# Reshaping a minibinder for a CDI immunity protein

The target is a CDI immunity protein domain-containing protein from Ruminococcus.

Target sequence: MVYKDRDISPEARKFYRMLKARPAQFLGCECITFLRTYMDGMVTADRLFNGTKNIIIPYGFTDFVEWYYGDNTCQDCFECVLKAEVDEKKALDKWFSLLDEYLTALGYDPIEMIQQ

Starting binder: VIELLRRLLEESGGDGYRTFRRFLRSMRRAIRRSEARGKHISTADMAALFVAAESFELDMNEGDDPDEAIEFLARAVDEFFERNGLSVSDLVLD

Predicted complex (target, then binder):
Amino acid sequence: MVYKDRDISPEARKFYRMLKARPAQFLGCECITFLRTYMDGMVTADRLFNGTKNIIIPYGFTDFVEWYYGDNTCQDCFECVLKAEVDEKKALDKWFSLLDEYLTALGYDPIEMIQQ
Amino acid sequence: VIELLRRLLEESGGDGYRTFRRFLRSMRRAIRRSEARGKHISTADMAALFVAAESFELDMNEGDDPDEAIEFLARAVDEFFERNGLSVSDLVLD
């Protein structure tokens, strides 16, 4: 099988748009650490209840983030961004910026899409 | 590249994760050396390589067709090499 379409699920795109608009409402705090916990829960739920049917974090994103910072010692992409940015809110904003950059590099739409 | 991937898989006893780790590490080294010599490798090419590498790991661990997974990764890596002036000889395997 050829893996050509590795875009994130439309449901994940909707969630990311809502989260970027109102992060404290969804996470309880504008913190990348809270994002990590929330995303871990979403991924686990997809695995347990849907059989891993959704792409929530794009394939290869942790490798991309490690490449971006030149740091291959992190356990996941969230730790890598927080380590480099230090500030929880700056790291959260940077994580989304890196996600947009990665999706664009793969030929997909960034999360920030204006619905008209 | 397909012969190299099959050899690594055999050396790893069919372990897709171990094969993936050895291969990706050698690729990263070769890419870093190329960039140190002034070669620019596009973000799009890097992203495509990272997607292919993780897709391979998942296919080998989750058990579709291992030959097809190897062929797909080999094709993606051959394309990456051709676009960026690299070859199997640039890889240093431990």
């Amino acid at each position: 099988m050829v893996y050509k379409d590795r875009d994130i699920s439309p449901e994940a795109r909707k969630f990311y748009r809502m989260l970027k608009a109102r992060p404290a409402q969804f996470l309880g705090c504008e913190c990348i650490t809270f994002l990590r916990t929330y995303m871990d829960g979403m991924v686990t739920a997809d695995r347990l209840f849907n059989g891993t049917k959704n792409i929530i974090i794009p394939y290869g994103f942790t490798d991309f983030v490690e490449w971006y910072y030149g740091d291959n010692t992190c356990q996941d992409c969230f730790e890598c961004v927080l380590k480099a940015e230090v500030d929880e809110k700056k790291a959260l904003d940077k994580w989304f910026s890196l996600l947009d950059e990665y999706l664009t590099a793969l030929g997909y739409d960034p999360i920030e899409m204006i619905q008209q | 590249v397909i012969e190299l991937l099959r050899r690594l898989l055999e050396e790893s006893g069919g372990d897709g994760y171990r094969t993936f780790r050895r291969f990706l590490r050698s690729m990263r080294r070769a890419i870093r050396r190329s960039e140190a010599r002034g070669k620019h490798i596009s973000t799009a090419d890097m992203a495509a390589l990272f997607v292919a590498a993780e897709s391979f790991e998942l296919d080998m661990n989750e058990g579709d067709d291992p030959d097809e997974a190897i062929e797909f990764l080999a094709r993606a890596v051959d394309e990456f090499f051709e676009r960026n002036g690299l070859s199997v000889s640039d890889l240093v395997l431990d």

Every structure here is computed, and every verdict on binding comes from a prediction rather than a measurement.

## The edges near the target's Trp67 and Tyr3

Would changing the binder's Arg32 to Gln, Glu35 to Gln and Ser55 to Asn alter binding? The first two rest against the target's Trp67, Arg32 also hydrogen-bonding to its backbone, while Ser55 grazes the target's Arg6 and Tyr59. Yes, predicted binding weakens. Asn55 reaches the target's Tyr3 and hydrogen-bonds to Arg6, but both glutamines largely let go of Trp67, perhaps a poor trade.

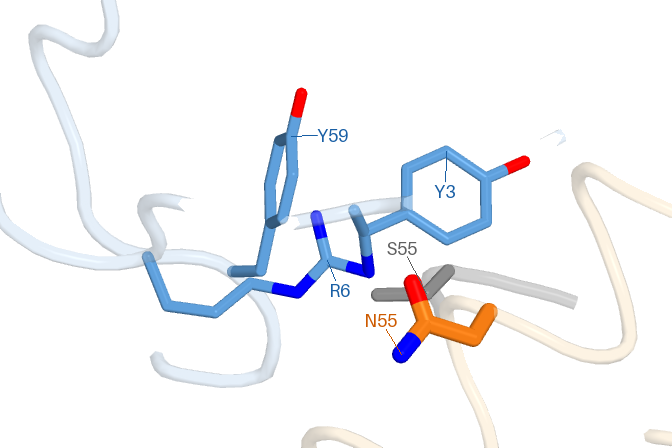
Binder Ser55 to Asn, with the old side chain gray, the new one orange, and target Tyr3, Arg6 and Tyr59 blue. Dashes in these pictures mark polar contacts in a single prediction; the text follows the consensus of the predictions, so the two can differ.

Is there any benefit from Arg32 to Leu, Glu35 to Arg and Glu54 to Gly? Away from the Trp67 pair, Glu54 lies against the target's Tyr59 and hydrogen-bonds to Gly60, close to Asp63. The prediction shows neither benefit nor harm. Contacts fade at all three positions, but removing a negative charge near Asp63 may compensate. The starting design stays.

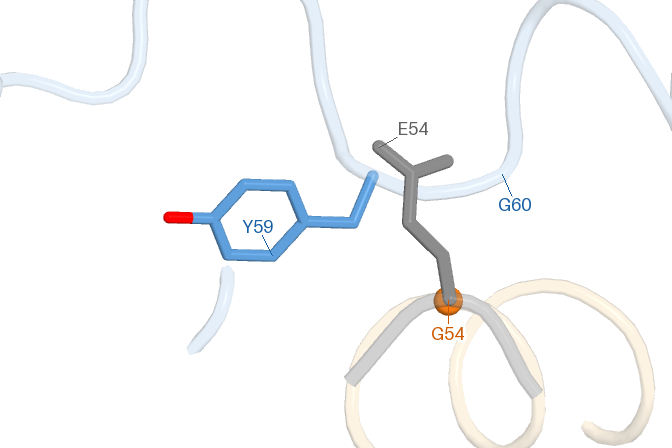
Binder Glu54 to Gly, beside target Tyr59 and Gly60.

Is a design with only Glu35 to Gln, at Trp67, and Ser55 to Asn, near Arg6, worth making for tighter binding? No, it is predicted to bind worse. Gln35 keeps its contact, and Asn55 again meets Tyr3. This pair hurts even with Arg32 intact, though the contacts don't show why.

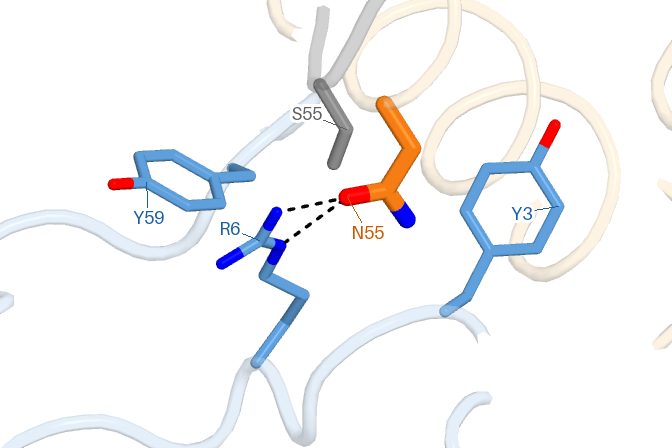
Binder Ser55 to Asn, with target Tyr3, Arg6 and Tyr59.

## Along the target helix from Asp63 to Tyr68

Do Leu24 to Met and Ala44 to Val sacrifice binding strength? The old residues only brush the target's Asp63 and Ala105, respectively. No, predicted strength improves, and both substitutions carry forward. Val44 settles against Ala105, while Met24 has no lasting partner. The binder's Glu35 trades packing for a hydrogen bond to Trp67, and its Ile31 leaves that residue. Added nonpolar contact may help, but neither substitution is tested alone here.

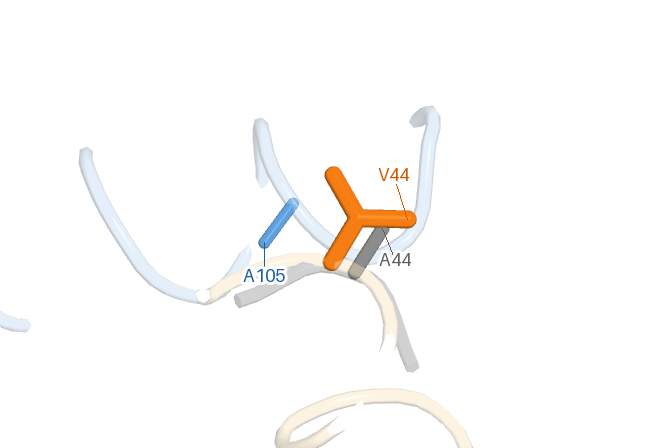
Binder Ala44 to Val, next to target Ala105.

Would Arg28 to Gln, Met46 to Gln and Ala76 to Leu change binding relative to the best design so far? Arg28 forms a salt bridge with the target's Asp63, Met46 leans on Trp67, and Ala76 skims Met1. Yes, modelled binding is stronger, and all three are kept.

The binder shifts. Gln28 contacts the target's Trp67 and Gly70 and hydrogen-bonds to the Tyr68 backbone, Gln46 spans Trp67 and Tyr68, and Leu76 finds no regular partner. The binder's Met24 and Ile31 also close around Trp67, Met24 adding a hydrogen bond through its own backbone. Glutamine can both lie against rings and make hydrogen bonds, which probably suits this aromatic patch.

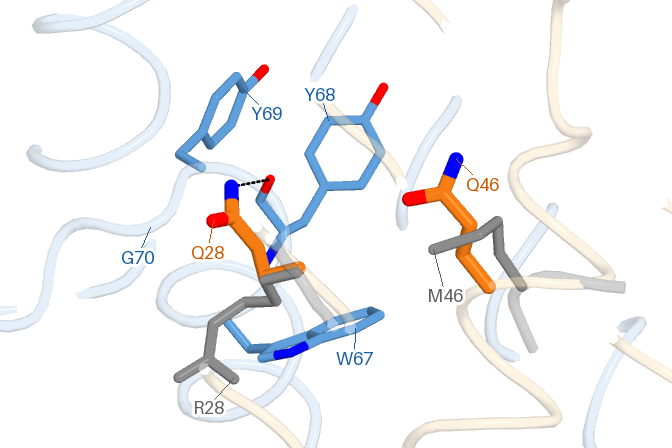
Arg28 to Gln and Met46 to Gln, with the old binder laid onto the new pose, near target Trp67, Tyr68 and Gly70.

Is anything gained from Met24 to Arg, Gln28 to Met and Arg32 to His? Met24 and Gln28 both hold Trp67, while Arg32 now has no consistent contact. Nothing: the set is a large predicted liability, and the binder cannot be placed reliably. Putting a charge beside Trp67 and removing Gln28's amide are plausible causes.

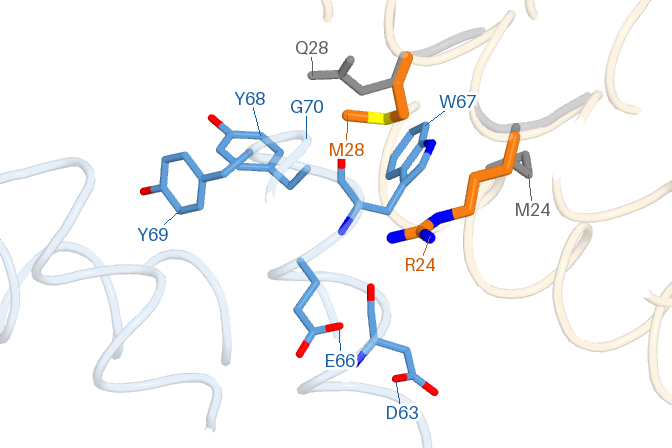
Binder Gln28 to Met and Met24 to Arg, overlaid on the earlier pose near target Asp63, Trp67 and Tyr68.

## The middle of the binder's third helix

Is a design with Gln28 to Ile, Ala47 to Phe and Ala48 to Tyr worth synthesizing? Gln28 bonds to the target's Tyr68 backbone, Ala47 nestles against Phe64 and Tyr102, and Ala48 grazes Ala105. No, it is expected to bind far worse. No convincing complex emerges, possibly because a ring cannot fit where Ala47 sits.

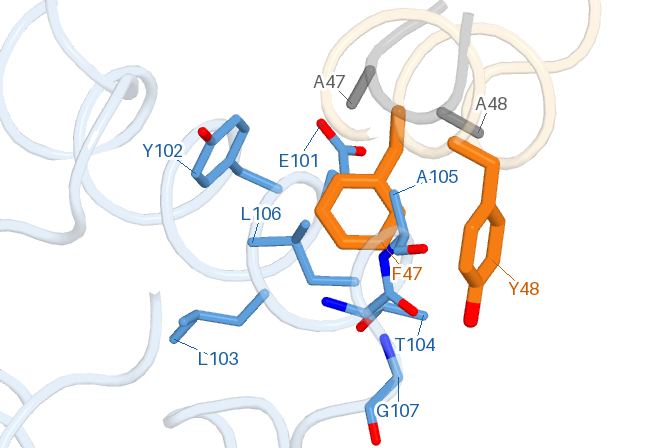
Binder Ala47 to Phe and Ala48 to Tyr, overlaid on the earlier pose near target Glu101, Tyr102 and Ala105.

Do Arg32 to Ile, Leu49 to Ile and Phe50 to Asn cost binding strength? Arg32 is free of the target, Leu49 touches Trp67, and Phe50 lies across Asp63, Phe64 and Trp67. Yes, predicted strength falls sharply, leaving the binding arrangement uncertain. Small, polar asparagine seems a poor replacement for a ring among aromatic neighbours.

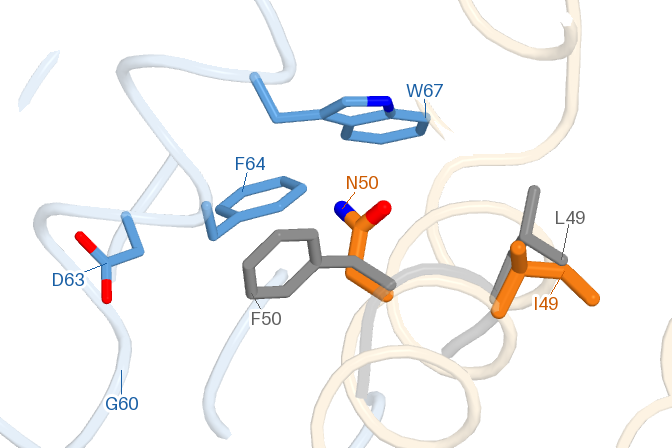
Binder Phe50 to Asn and Leu49 to Ile, overlaid on the earlier pose near target Asp63, Phe64 and Trp67.

Would Met24 to Gln and Phe50 to Ser, replacing two partners of the target's Trp67, make a difference? Yes, computed binding is far weaker, with no dependable placement. Both substitutions exchange nonpolar surface for polar groups, which probably undoes the packing around that ring.

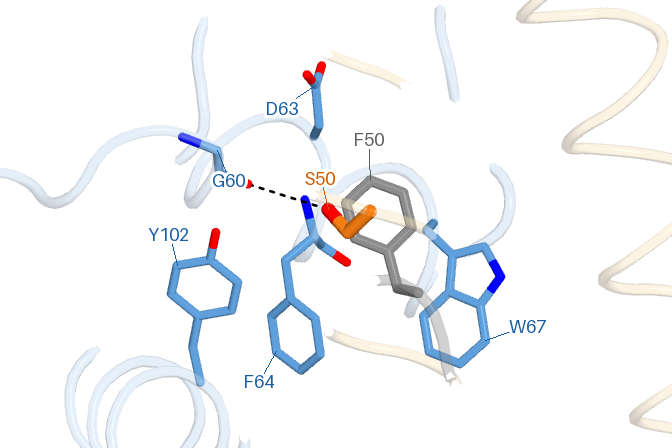
Binder Phe50 to Ser, with target Phe64, Trp67 and Tyr102.

Does any benefit come from Ala47 to Gln and Phe50 to Gly, where both old residues press against the target's Phe64? None: the predicted penalty is large, and the complex is uncertain. Glycine probably leaves a hole and loosens the helix, while glutamine may crowd position 47.

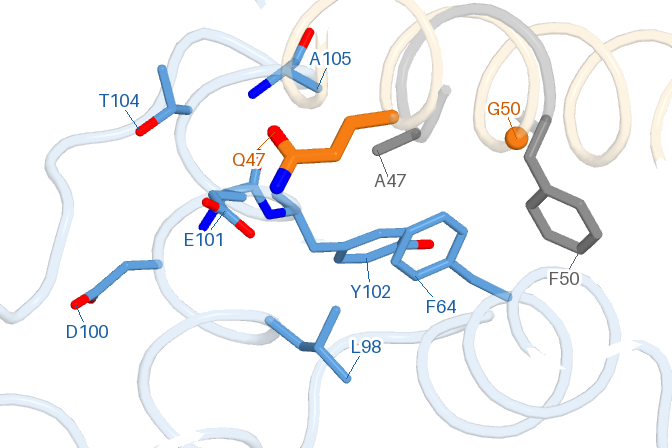
Binder Ala47 to Gln and Phe50 to Gly, overlaid on the earlier pose near target Phe64, Glu101 and Tyr102.

Is Ala48 to Lys worth making, given that the alanine only just reaches the target's Ala105? Probably not, as predicted binding looks unchanged, and it is not kept. Lys48 lies along Ala105, and the binder's Thr43 gains contact with Phe64. The position likely opens toward solvent, leaving room for a long, charged side chain.

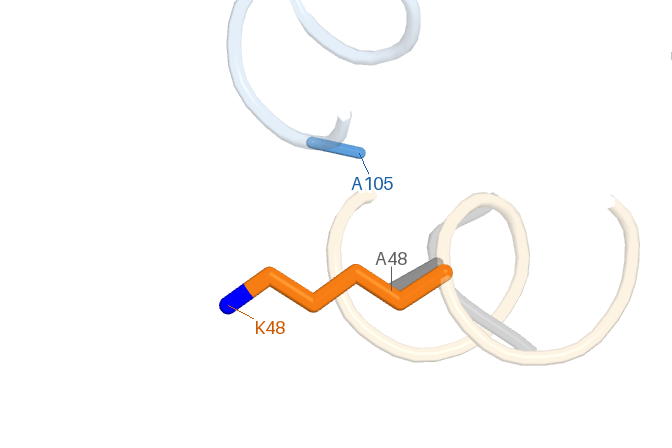
Binder Ala48 to Lys, beside target Ala105.

Do Phe50 to Met and Ser55 to Pro give up strength? Phe50 sits on the target's aromatic patch, and Ser55 brushes Tyr3 and Arg6. Yes, a great deal, by prediction. Met50 keeps the same partners, but Pro55 has none, and the binder's Leu49 and Val51 lose Trp67 and Arg6, respectively. Proline may distort the helix, or methionine may fill the space less well than a ring.

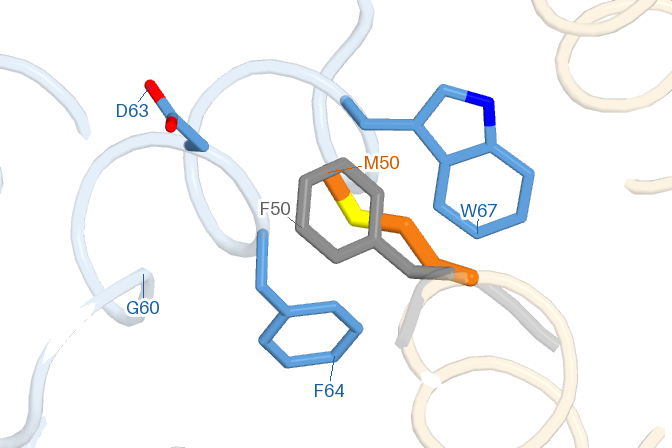
Binder Phe50 to Met, against target Asp63, Phe64 and Trp67.

## Around the target's Trp67, Arg6 and Glu101

Would Met24 to Tyr alone change binding, with the methionine tucked against the target's Trp67? Yes, it is predicted to be far weaker, and no trustworthy pose remains. A rigid, bulky ring probably cannot fit where flexible methionine does.

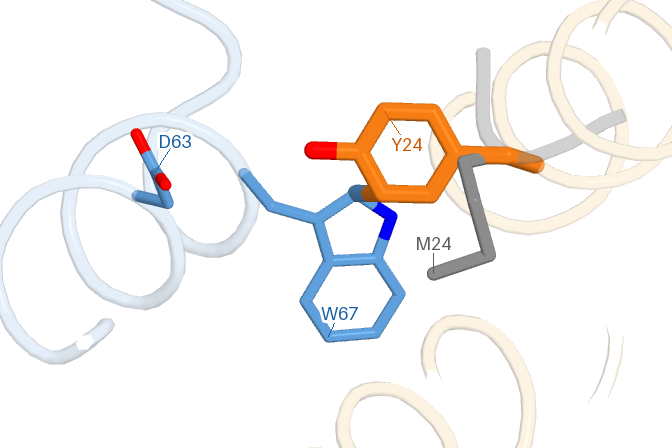
Binder Met24 to Tyr, near target Asp63 and Trp67.

Is there an advantage in Leu49 to Tyr and Glu54 to Tyr? Leu49 flanks Trp67, and Glu54, still near Asp63, now forms a salt bridge with the target's Arg6. No, the pair is a major predicted liability. The binder's position is unresolved, but extra bulk and the lost charge pairing are both suspects.

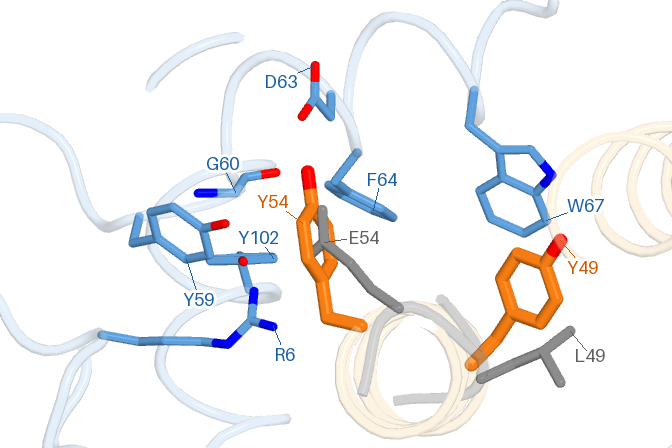
Binder Glu54 to Tyr and Leu49 to Tyr, overlaid on the earlier pose near target Arg6, Tyr59 and Trp67.

Does a design with Val44 to Ile, Gln46 to Asn and Glu54 to Leu merit synthesis? Val44 contacts the target's Glu101, Thr104 and Ala105, Gln46 spans Trp67 and Tyr68, and Glu54 pairs with Arg6. No, it is expected to bind much worse. Ile44 disengages, Asn46 keeps only Trp67, and Leu54 rests on Tyr59 without a salt bridge. The binder's Gln28 and Thr43 also lose ties to Tyr68, so several losses may add up.

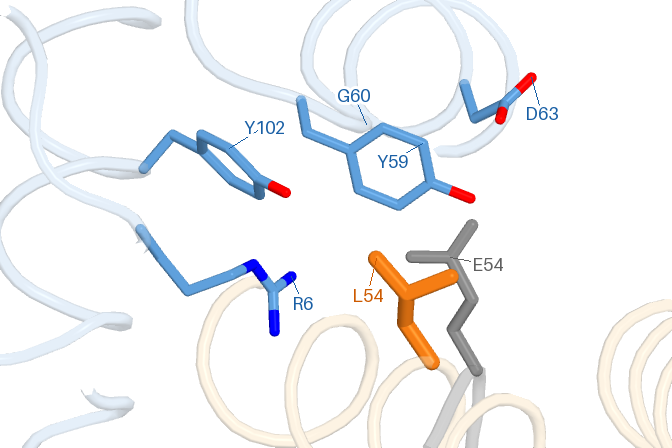
Binder Glu54 to Leu, with target Arg6, Tyr59 and Asp63.

Does Val44 to Ala sacrifice strength by trimming the side chain that meets the target's Glu101, Thr104 and Ala105? No, predicted strength improves, and the substitution is kept. Ala44 merely skims Glu101, but the binder's Ala47 now reaches that residue in place of Tyr102, and Thr43 hydrogen-bonds to the target's Tyr68. Gln28 moves its hydrogen bond to the Trp67 backbone. Valine arrived before the pose shifted, and a smaller residue may now let the helix seat better.

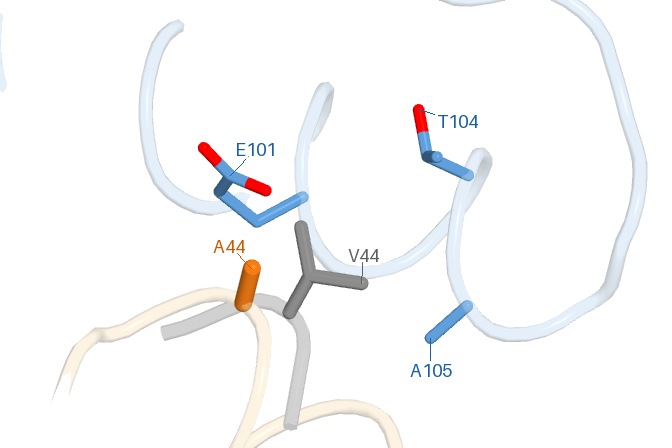
Binder Val44 to Ala, beside target Glu101, Thr104 and Ala105.

## The whole interface

That design is the best overall, with a confidently modelled interface and far better predicted binding than the start. It carries Leu24 to Met, Arg28 to Gln, Met46 to Gln and Ala76 to Leu.

Final binder: VIELLRRLLEESGGDGYRTFRRFMRSMQRAIRRSEARGKHISTADQAALFVAAESFELDMNEGDDPDEAIEFLARLVDEFFERNGLSVSDLVLD

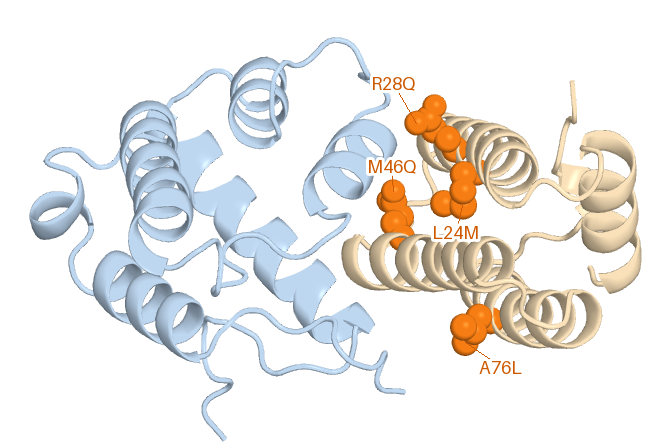
The final complex, with the target pale blue, the binder pale orange and side chains that differ from the start as orange spheres.

The predictions favor a binder that surrounds the target's Trp67 with nonpolar Met24, Ile31, Leu49 and Phe50, alongside glutamines at 28 and 46. Gln28 and Thr43 add hydrogen bonds to Trp67 and Tyr68. Farther along, the binder's Glu54 pairs with the target's Arg6, while its hydrophobic Val51, Leu58 and Phe72 cover the target's Tyr102, Tyr59 and Tyr3.

They also favor alanine at binder position 44, and probably at 47, while 48 tolerates lysine. They argue against tyrosine at 24 and, less directly, against proline in the third helix or replacing Phe50. Every design without that phenylalanine fares far worse, though each carries other substitutions too.